The target was profilin, a small actin-binding protein, from a caecilian (Gymnophiona). The site lay across two helices, one near each end of its chain, and their adjoining loops. The binder was a nanobody, numbered here sequentially along its chain rather than by an antibody convention. All structures were predicted, and every judgement of binding rested on computed assessments of their interfaces rather than on measurement.

The target sequence was: MSGWDCYIDSMMGTKVLQDAAIFGLHENNPSLWAGYKSGFLCKSTPQEINMLIGQDRNAILTKGACLGGQKVSVIKDNYIDDGTIDARTKNSCGGPTFAVSISRTKSALIMVVGKEGVHGGTVNTAVSPTVEYLTKSGY

The starting nanobody was: QVQLQESGGGLVQAGGSLRLSCVASGRTDALDFVVWFRQAPGKERKFVAAIFETRTAYAESVKGRFTISRDNAKNTVHLQMNSLKPEDTAVYYCHSPDARTRSQYWGKGTQVTVSS

In silico complex, binder last:
């Protein structure tokens, strides 16, 4: 329905991702613009997103974050520098963990989750045309 | 007012190559971000490749065999398809999801048929 669904489709169509979502950013009230319905990212709350992109970068690096109820650990925090965060899901039960890539554009936050065994670099490459296009289009 | 046109499809034997092209009439920036999709008979459209500037992304099934590129001088996007397989048989569509106008532009498609 929304014009944003096509970007979810193209990123998910790479077949290296299990989840993707785009949130619009507006004065501490992020809202879902589009997302993969079966994933957890679309369930992210404004509180979770505001903590993730908030001023206290040391807290995010030491304690991680929560997205849609899923705990993630931050691997590399470049949010202030270029709007990107590399993270990984936590699994306290010893199961697989998944790469998480977060990119800020002008007006939005793009979040994706890789499939089992997919490295974070592969995830970042898969979304880069979409992220760069939306950034340079003023979104 | 923006129309996309694919060309370069055809019949080819497995292992062969084809080069698809996508051009736009109307606004030249309609090809700034281009996504190729394909649709086999009775199947849903599936992502093939995307390009914005020098950044590219590919479906895993075509990675290493297909190359998406842009010829800025001719305002044309190409999809070079090498080592073609029968499962690549589909209608290939050029798509421009233009965020600036909130419009989505689709070509009419070009048939690619790969015989075994």
């Amino acid at each position: 329905m929304s014009g944003w669904d096509c970007y979810i489709d193209s990123m998910m169509g790479t077949k290296v991702l299990q989840d993707a979502a785009i949130f619009g950013l507006h004065e501490n009230n992020p809202s879902l613009w589009a997302g993969y319905k079966s994933g957890f990212l679309c369930k992210s709350t404004p509180q979770e997103i505001n903590m993730l992109i908030g001023q206290d970068r040391n807290a995010i690096l030491t304690k991680g974050a929560c997205l849609g109820g899923q705990k993630v650990s931050v691997i590399k925090d470049n949010y202030i520098d270029d709007g990107t965060i590399d993270a990984r899901t936590k699994n306290s039960c010893g199961g697989p963990t998944f790469a998480v890539s977060i990119s800020r554009t002008k007006s939005a936050l793009i979040m994706v989750v890789g499939k089992e065994g997919v490295h974070g670099g592969t995830v970042n490459t898969a979304v880069s045309p979409t992220v760069e296009y939306l950034t340079k289009s003023g979104y | 007012q923006v129309q996309l046109q694919e060309s370069g499809g055809g019949l080819v034997q497995a292992g062969g190559s084809l080069r698809l092209s996508c051009v736009a009439s109307g606004r030249t920036d309609a090809l700034d971000f281009v996504v190729w999709f394909r649709q086999a008979p009775g199947k849903e459209r599936k992502f093939v490749a995307a390009i914005f500037e020098t950044r590219t992304a590919y479906a895993e099934s075509v990675k290493g065999r297909f190359t998406i590129s842009r010829d800025n001088a001719k305002n044309t996007v190409h999809l070079q398809m090498n080592s073609l397989k029968p499962e690549d048989t589909a209608v290939y569509y050029c798509h421009s999801p233009d965020a600036r106008t909130r419009s989505q532009y689709w070509g009419k498609g070009t048939q690619v048929t790969v015989s075994s």

On the target, the N-terminal helix presented Cys6, Tyr7, Ser10, Gly13 and Thr14, while the C-terminal helix presented a stretch from Thr125 to Ser137 that included Pro129, Glu132, Tyr133 and Lys136. The nanobody met this surface with its three complementarity-determining regions (CDRs) and part of its framework. Each candidate carried one substitution and was compared with the template, the best design up to that point.

The first candidate changed proline 97, in CDR3, to leucine. The proline packed against target Cys6 and Tyr7, and its backbone formed a hydrogen bond with Tyr7. The substitution was predicted to impair binding severely, and no reliable pose emerged. Proline's compact ring restricts the backbone, so it may have held the loop in a shape that suited this helix.

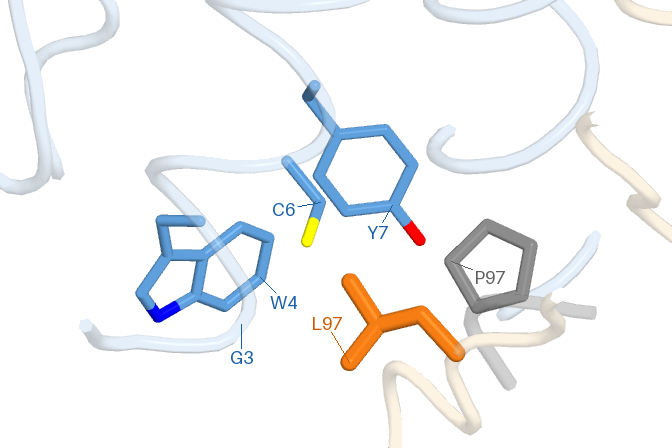
Proline 97 to leucine, with the old side chain in gray, the new one in orange and target Gly3, Trp4, Cys6 and Tyr7 in blue. Dashes in these pictures mark polar contacts in a single prediction; a bond that most other predictions lack is treated as absent in the text.

Phenylalanine 33 of CDR1 was next changed to aspartate. Its ring bridged the two target helices, touching Tyr7, Pro129, Thr130 and Tyr133. Predicted binding fell sharply, and the nanobody could not be placed with confidence. Aspartate probably both removed a broad packing surface and brought a charge into largely nonpolar surroundings.

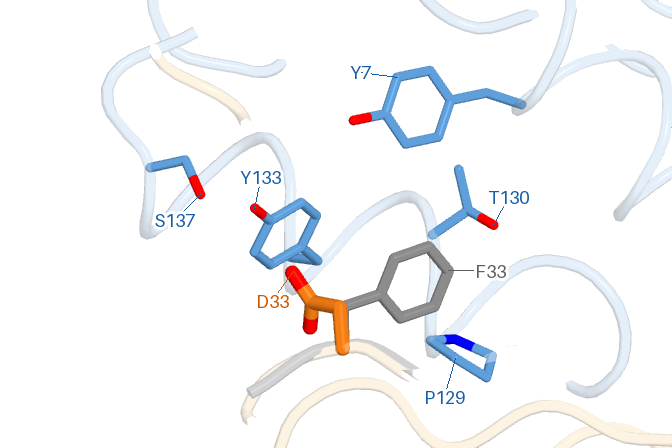
Phenylalanine 33 to aspartate, laid onto the earlier pose, with target Tyr7, Pro129, Thr130 and Tyr133.

In CDR2, glutamate 53 was changed to tyrosine. The glutamate lay against target Lys136 and formed a salt bridge with it. This was predicted to impair binding greatly. With no dependable pose to inspect, the simplest inference was that a neutral ring could not replace the pairing of opposite charges.

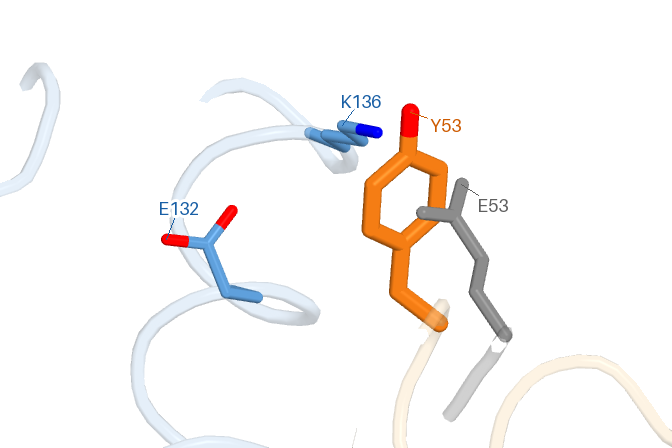
Glutamate 53 to tyrosine, laid onto the earlier pose, with target Glu132 and Lys136.

Another candidate changed alanine 99 of CDR3 to tryptophan. The alanine nestled against target Tyr133 and Tyr139, with backbone hydrogen bonds to Tyr7 and Tyr133. A large loss of binding was predicted, and the pose became uncertain. Where a backbone approaches the target so closely, a bulky indole may leave no way to keep those bonds.

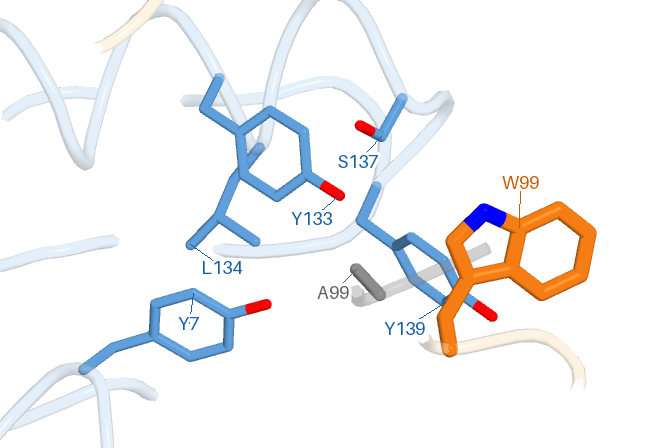
Alanine 99 to tryptophan, superimposed on the earlier pose, with target Tyr7, Tyr133 and Tyr139.

Histidine 95, at the base of CDR3, only grazed target Cys6 and was changed to glycine. Binding was predicted to be much impaired, with no convincing arrangement of the two proteins. So faint a contact did not explain the result, although glycine may have loosened the footing of the loop.

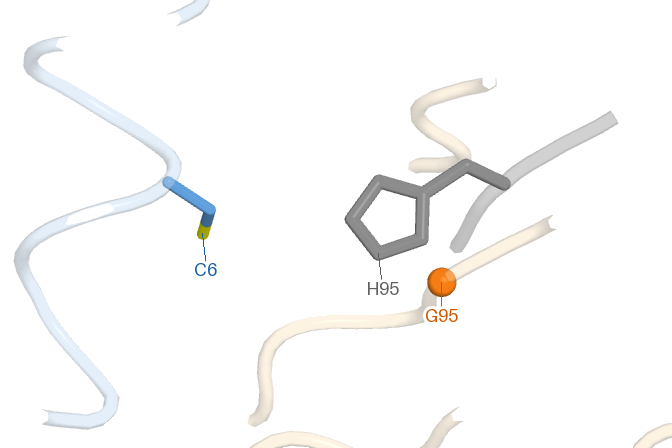
Histidine 95 to glycine, with target Cys6.

Glutamate 53, the binder's salt-bridge partner for target Lys136, was then changed to phenylalanine. The prediction was for far poorer binding, again without a trustworthy pose. Aromatic rings with and without a hydroxyl had now fared alike, which pointed to the missing carboxylate, though their shared bulk could also have contributed.

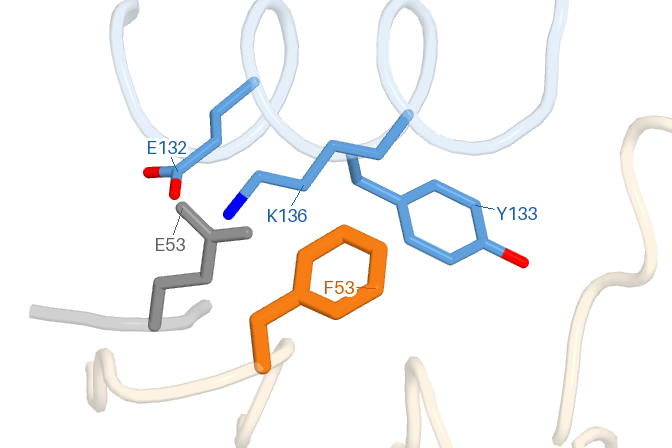
Glutamate 53 to phenylalanine, with target Glu132, Tyr133 and Lys136.

The next substitution was proline 97 to glutamate, at the CDR3 contact with target Cys6 and Tyr7. It was predicted to impair binding heavily and left the pose unresolved. A charge would be a poor match for these uncharged neighbours, but the similar result with leucine suggested that losing the proline was the common cause.

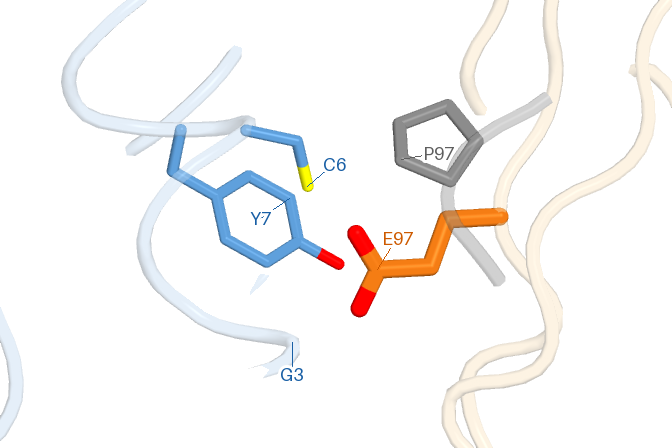
Proline 97 to glutamate, laid onto the earlier pose, with target Gly3, Cys6 and Tyr7.

Phenylalanine 52 of CDR2 was changed to aspartate. The ring had rested along the target's C-terminal helix, on Pro129, Glu132, Tyr133 and Lys136. Predicted binding deteriorated greatly, and no pose could be relied on. The new carboxylate would have sat partly buried beside that of Glu132, so repulsion and the cost of shedding water were plausible causes.

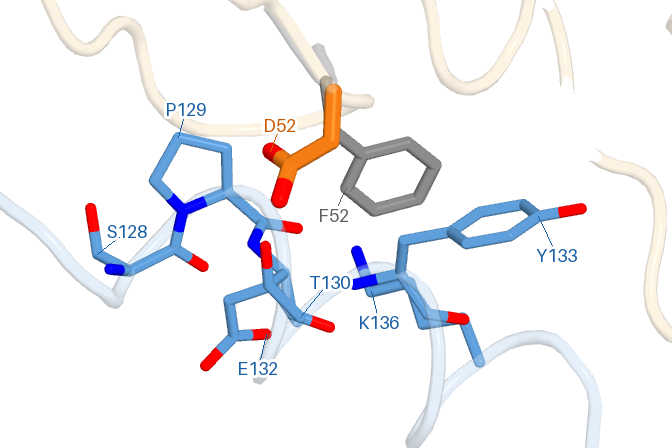
Phenylalanine 52 to aspartate, superimposed on the earlier pose, with target Pro129, Glu132, Tyr133 and Lys136.

A further candidate changed phenylalanine 33 to isoleucine, where the ring met target Tyr7, Pro129, Thr130 and Tyr133. This substitution was predicted to impair binding severely, and the complex had no well-defined pose. Since isoleucine is also nonpolar, hydrophobicity alone seemed insufficient. Both replacements at this position lacked the reach and flat face of the aromatic ring.

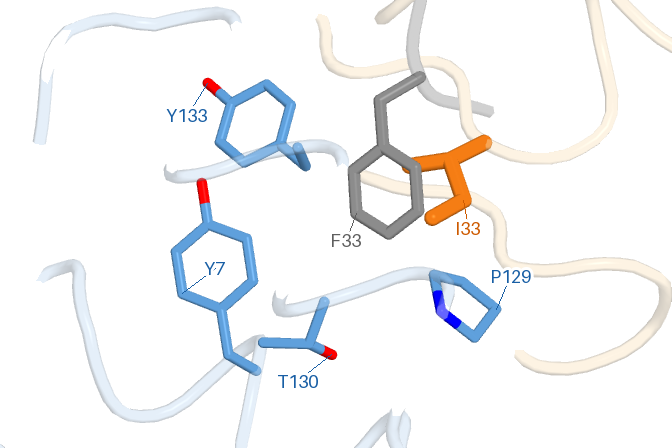
Phenylalanine 33 to isoleucine, with target Tyr7, Pro129, Thr130 and Tyr133.

Proline 97, lying against target Cys6 and Tyr7, was then changed to isoleucine. Much weaker binding was predicted, with no credible placement of the nanobody. A β-branched side chain limits backbone motion somewhat, but apparently could not reproduce the shape or constraint of proline.

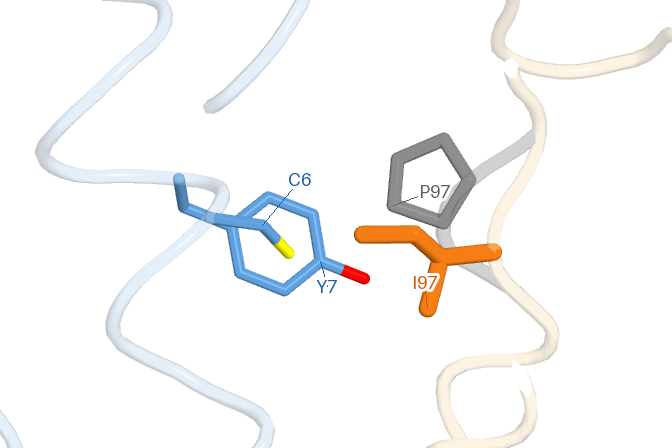
Proline 97 to isoleucine, laid onto the earlier pose, with target Cys6 and Tyr7.

Later in CDR3, glutamine 104 packed against target Cys6 and was changed to glutamate. The exchange was predicted to impair binding greatly, and the pose was again in doubt. The two side chains are nearly the same size, which implicated the added charge or the lost amide donor, but the single contact offered no clear mechanism.

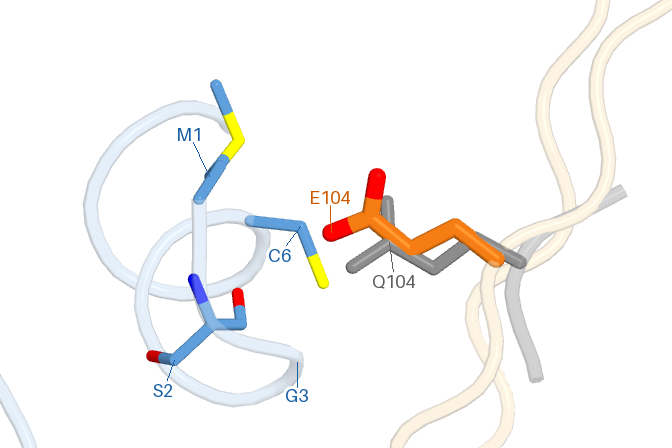
Glutamine 104 to glutamate, with target Met1, Ser2, Gly3 and Cys6.

Alanine 59, at the end of CDR2, was changed to serine. It had only brushed target Gly13 and Thr14. The substitution was predicted to improve binding, and this candidate became the template. Ser59 kept both light contacts and added one with Lys15, while the binder's neighbouring Glu60 now packed against that lysine. A small hydroxyl may have suited this polar edge, letting the segment settle closer to the target.

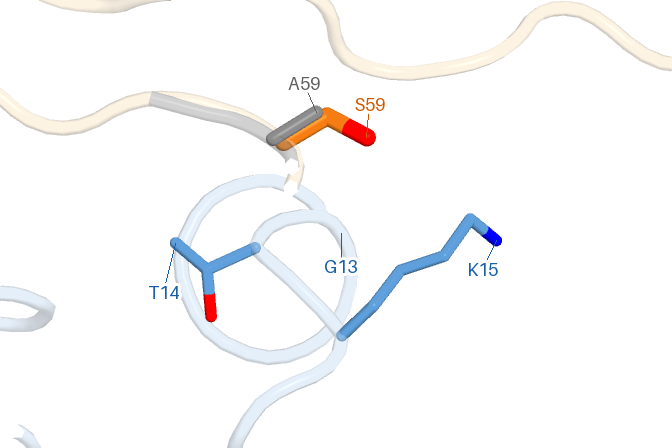
Alanine 59 to serine, with target Gly13, Thr14 and Lys15.

On the Ser59 template, proline 97 was changed to leucine. Here the proline packed on target Cys6 and Tyr7 and made backbone hydrogen bonds to Tyr7 and Tyr133. Binding was predicted to suffer badly, although this time a pose could be examined. Leu97 touched Gly3 and Tyr7 and kept the bond to Tyr133, but lost the bond to Tyr7. Neither it nor the binder's Gln104 still packed on Cys6, suggesting that CDR3 had shifted against the helix.

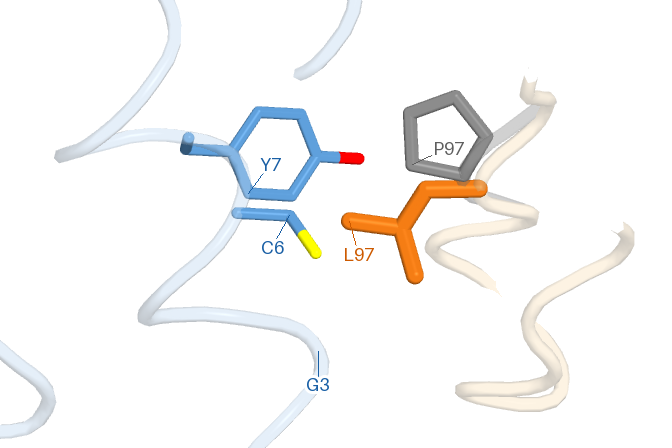
Proline 97 to leucine, with target Gly3, Cys6 and Tyr7.

Arginine 102 of CDR3, which lay against target Trp4 in the template, was changed to asparagine. Improved binding was predicted, and the template now carried both Ser59 and Asn102. The asparagine made only glancing contact with Gly3 and Trp4, so added packing did not account for the gain. A shorter, neutral side chain may simply have been easier to accommodate at this margin.

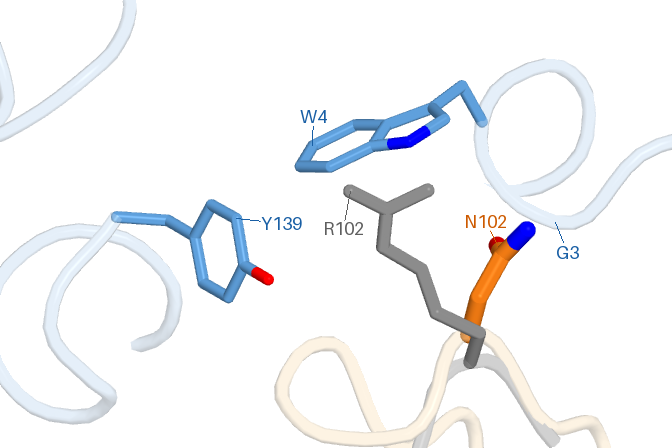
Arginine 102 to asparagine, with target Gly3, Trp4 and Tyr139.

The substitution of proline 97 to leucine was then made in that template, where the proline packed on target Cys6 and Tyr7 and its backbone bonded to Tyr133. It was predicted to impair binding by a wide margin. Leu97 retained all of these interactions, but the binder's Gln104 again lost its contact with Cys6. The contacts explained little of so large an effect, which was consistent with proline acting through the conformation of the loop.

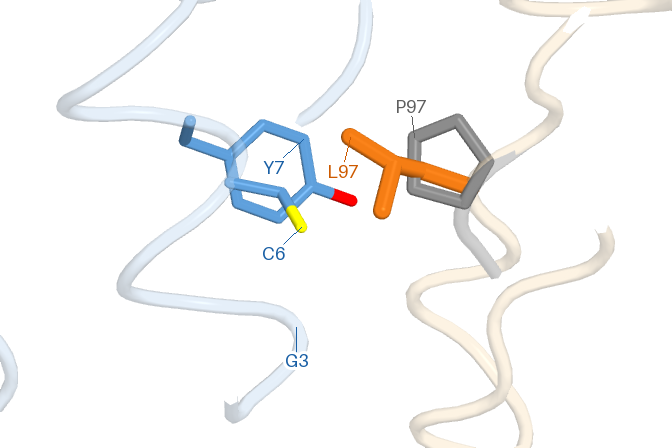
Proline 97 to leucine, shown beside target Gly3, Cys6 and Tyr7.

Phenylalanine 52 was next changed to alanine, removing the ring that rested on target Pro129, Glu132, Tyr133 and Lys136. This was predicted to improve binding, and Ala52 joined the template. The alanine still packed on Pro129, Glu132 and Tyr133, though not on Lys136. Elsewhere in the binder, Glu53 and Thr54 gained backbone hydrogen bonds to Glu132, Asp32 came to rest on Tyr133, and Phe33 lost its contact with Thr130. The smaller side chain probably let CDR2 draw closer to the helix. The ring was thus dispensable in this template, supporting the view that the earlier aspartate had suffered from its charge.

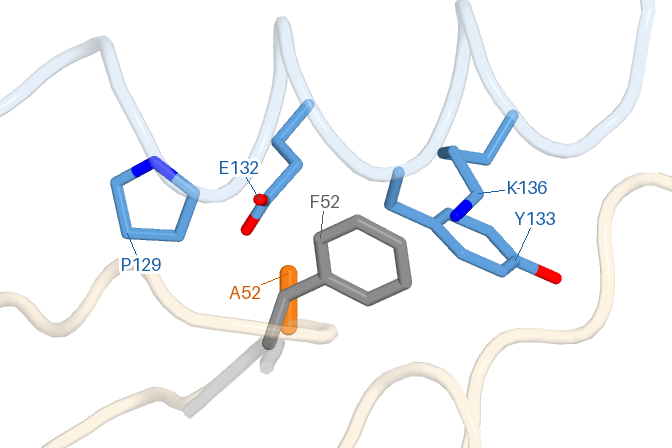
Phenylalanine 52 to alanine, with target Pro129, Glu132, Tyr133 and Lys136.

Alanine 57 of CDR2, which packed on target Ala126 and Pro129, was changed to tyrosine. A steep decline in binding was predicted, and no reliable pose was found. A methyl group already reached the helix here, so a phenol ring probably had too little room. The template was retained.

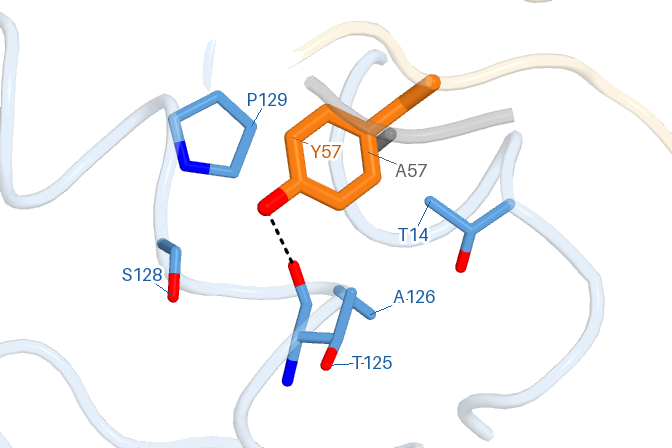
Alanine 57 to tyrosine, with target Thr125, Ala126, Ser128 and Pro129.

The best design overall therefore combined alanine 59 to serine, arginine 102 to asparagine and phenylalanine 52 to alanine. It was predicted to bind far better than the starting nanobody, and its interface was modelled with confidence.

Its sequence was: QVQLQESGGGLVQAGGSLRLSCVASGRTDALDFVVWFRQAPGKERKFVAAIAETRTAYSESVKGRFTISRDNAKNTVHLQMNSLKPEDTAVYYCHSPDARTNSQYWGKGTQVTVSS

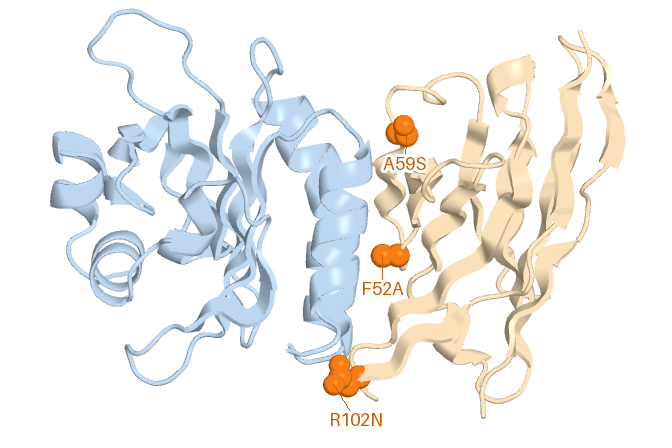
The whole final complex, with the target in pale blue, the binder in pale orange and the side chains that differ from the start as orange spheres.

Taken together, the predictions favored a binder that spanned both helices with an aromatic ring at position 33, against target Tyr7, Pro129 and Tyr133. In CDR3 they favored proline at 97 and a small residue at 99, whose backbones bonded to the target's tyrosines, and the retention of His95 and Gln104 near Cys6. In CDR2 they favored small, uncharged side chains at 52 and 57, which appeared to let the backbone of residues 53 to 55 reach target Glu132, along with glutamate at 53 to pair with Lys136. At the margins, the modest polar residues Ser59 and Asn102 were preferred. Framework Phe47 and Glu60 engaged the end of the N-terminal helix in the final model, but were never varied. The changes to avoid, on these predictions, were replacing Pro97 or the ring at 33, removing the side chain at 95, introducing acidic residues at 33, 52 or 104, and placing large aromatic groups at 53, 57 or 99.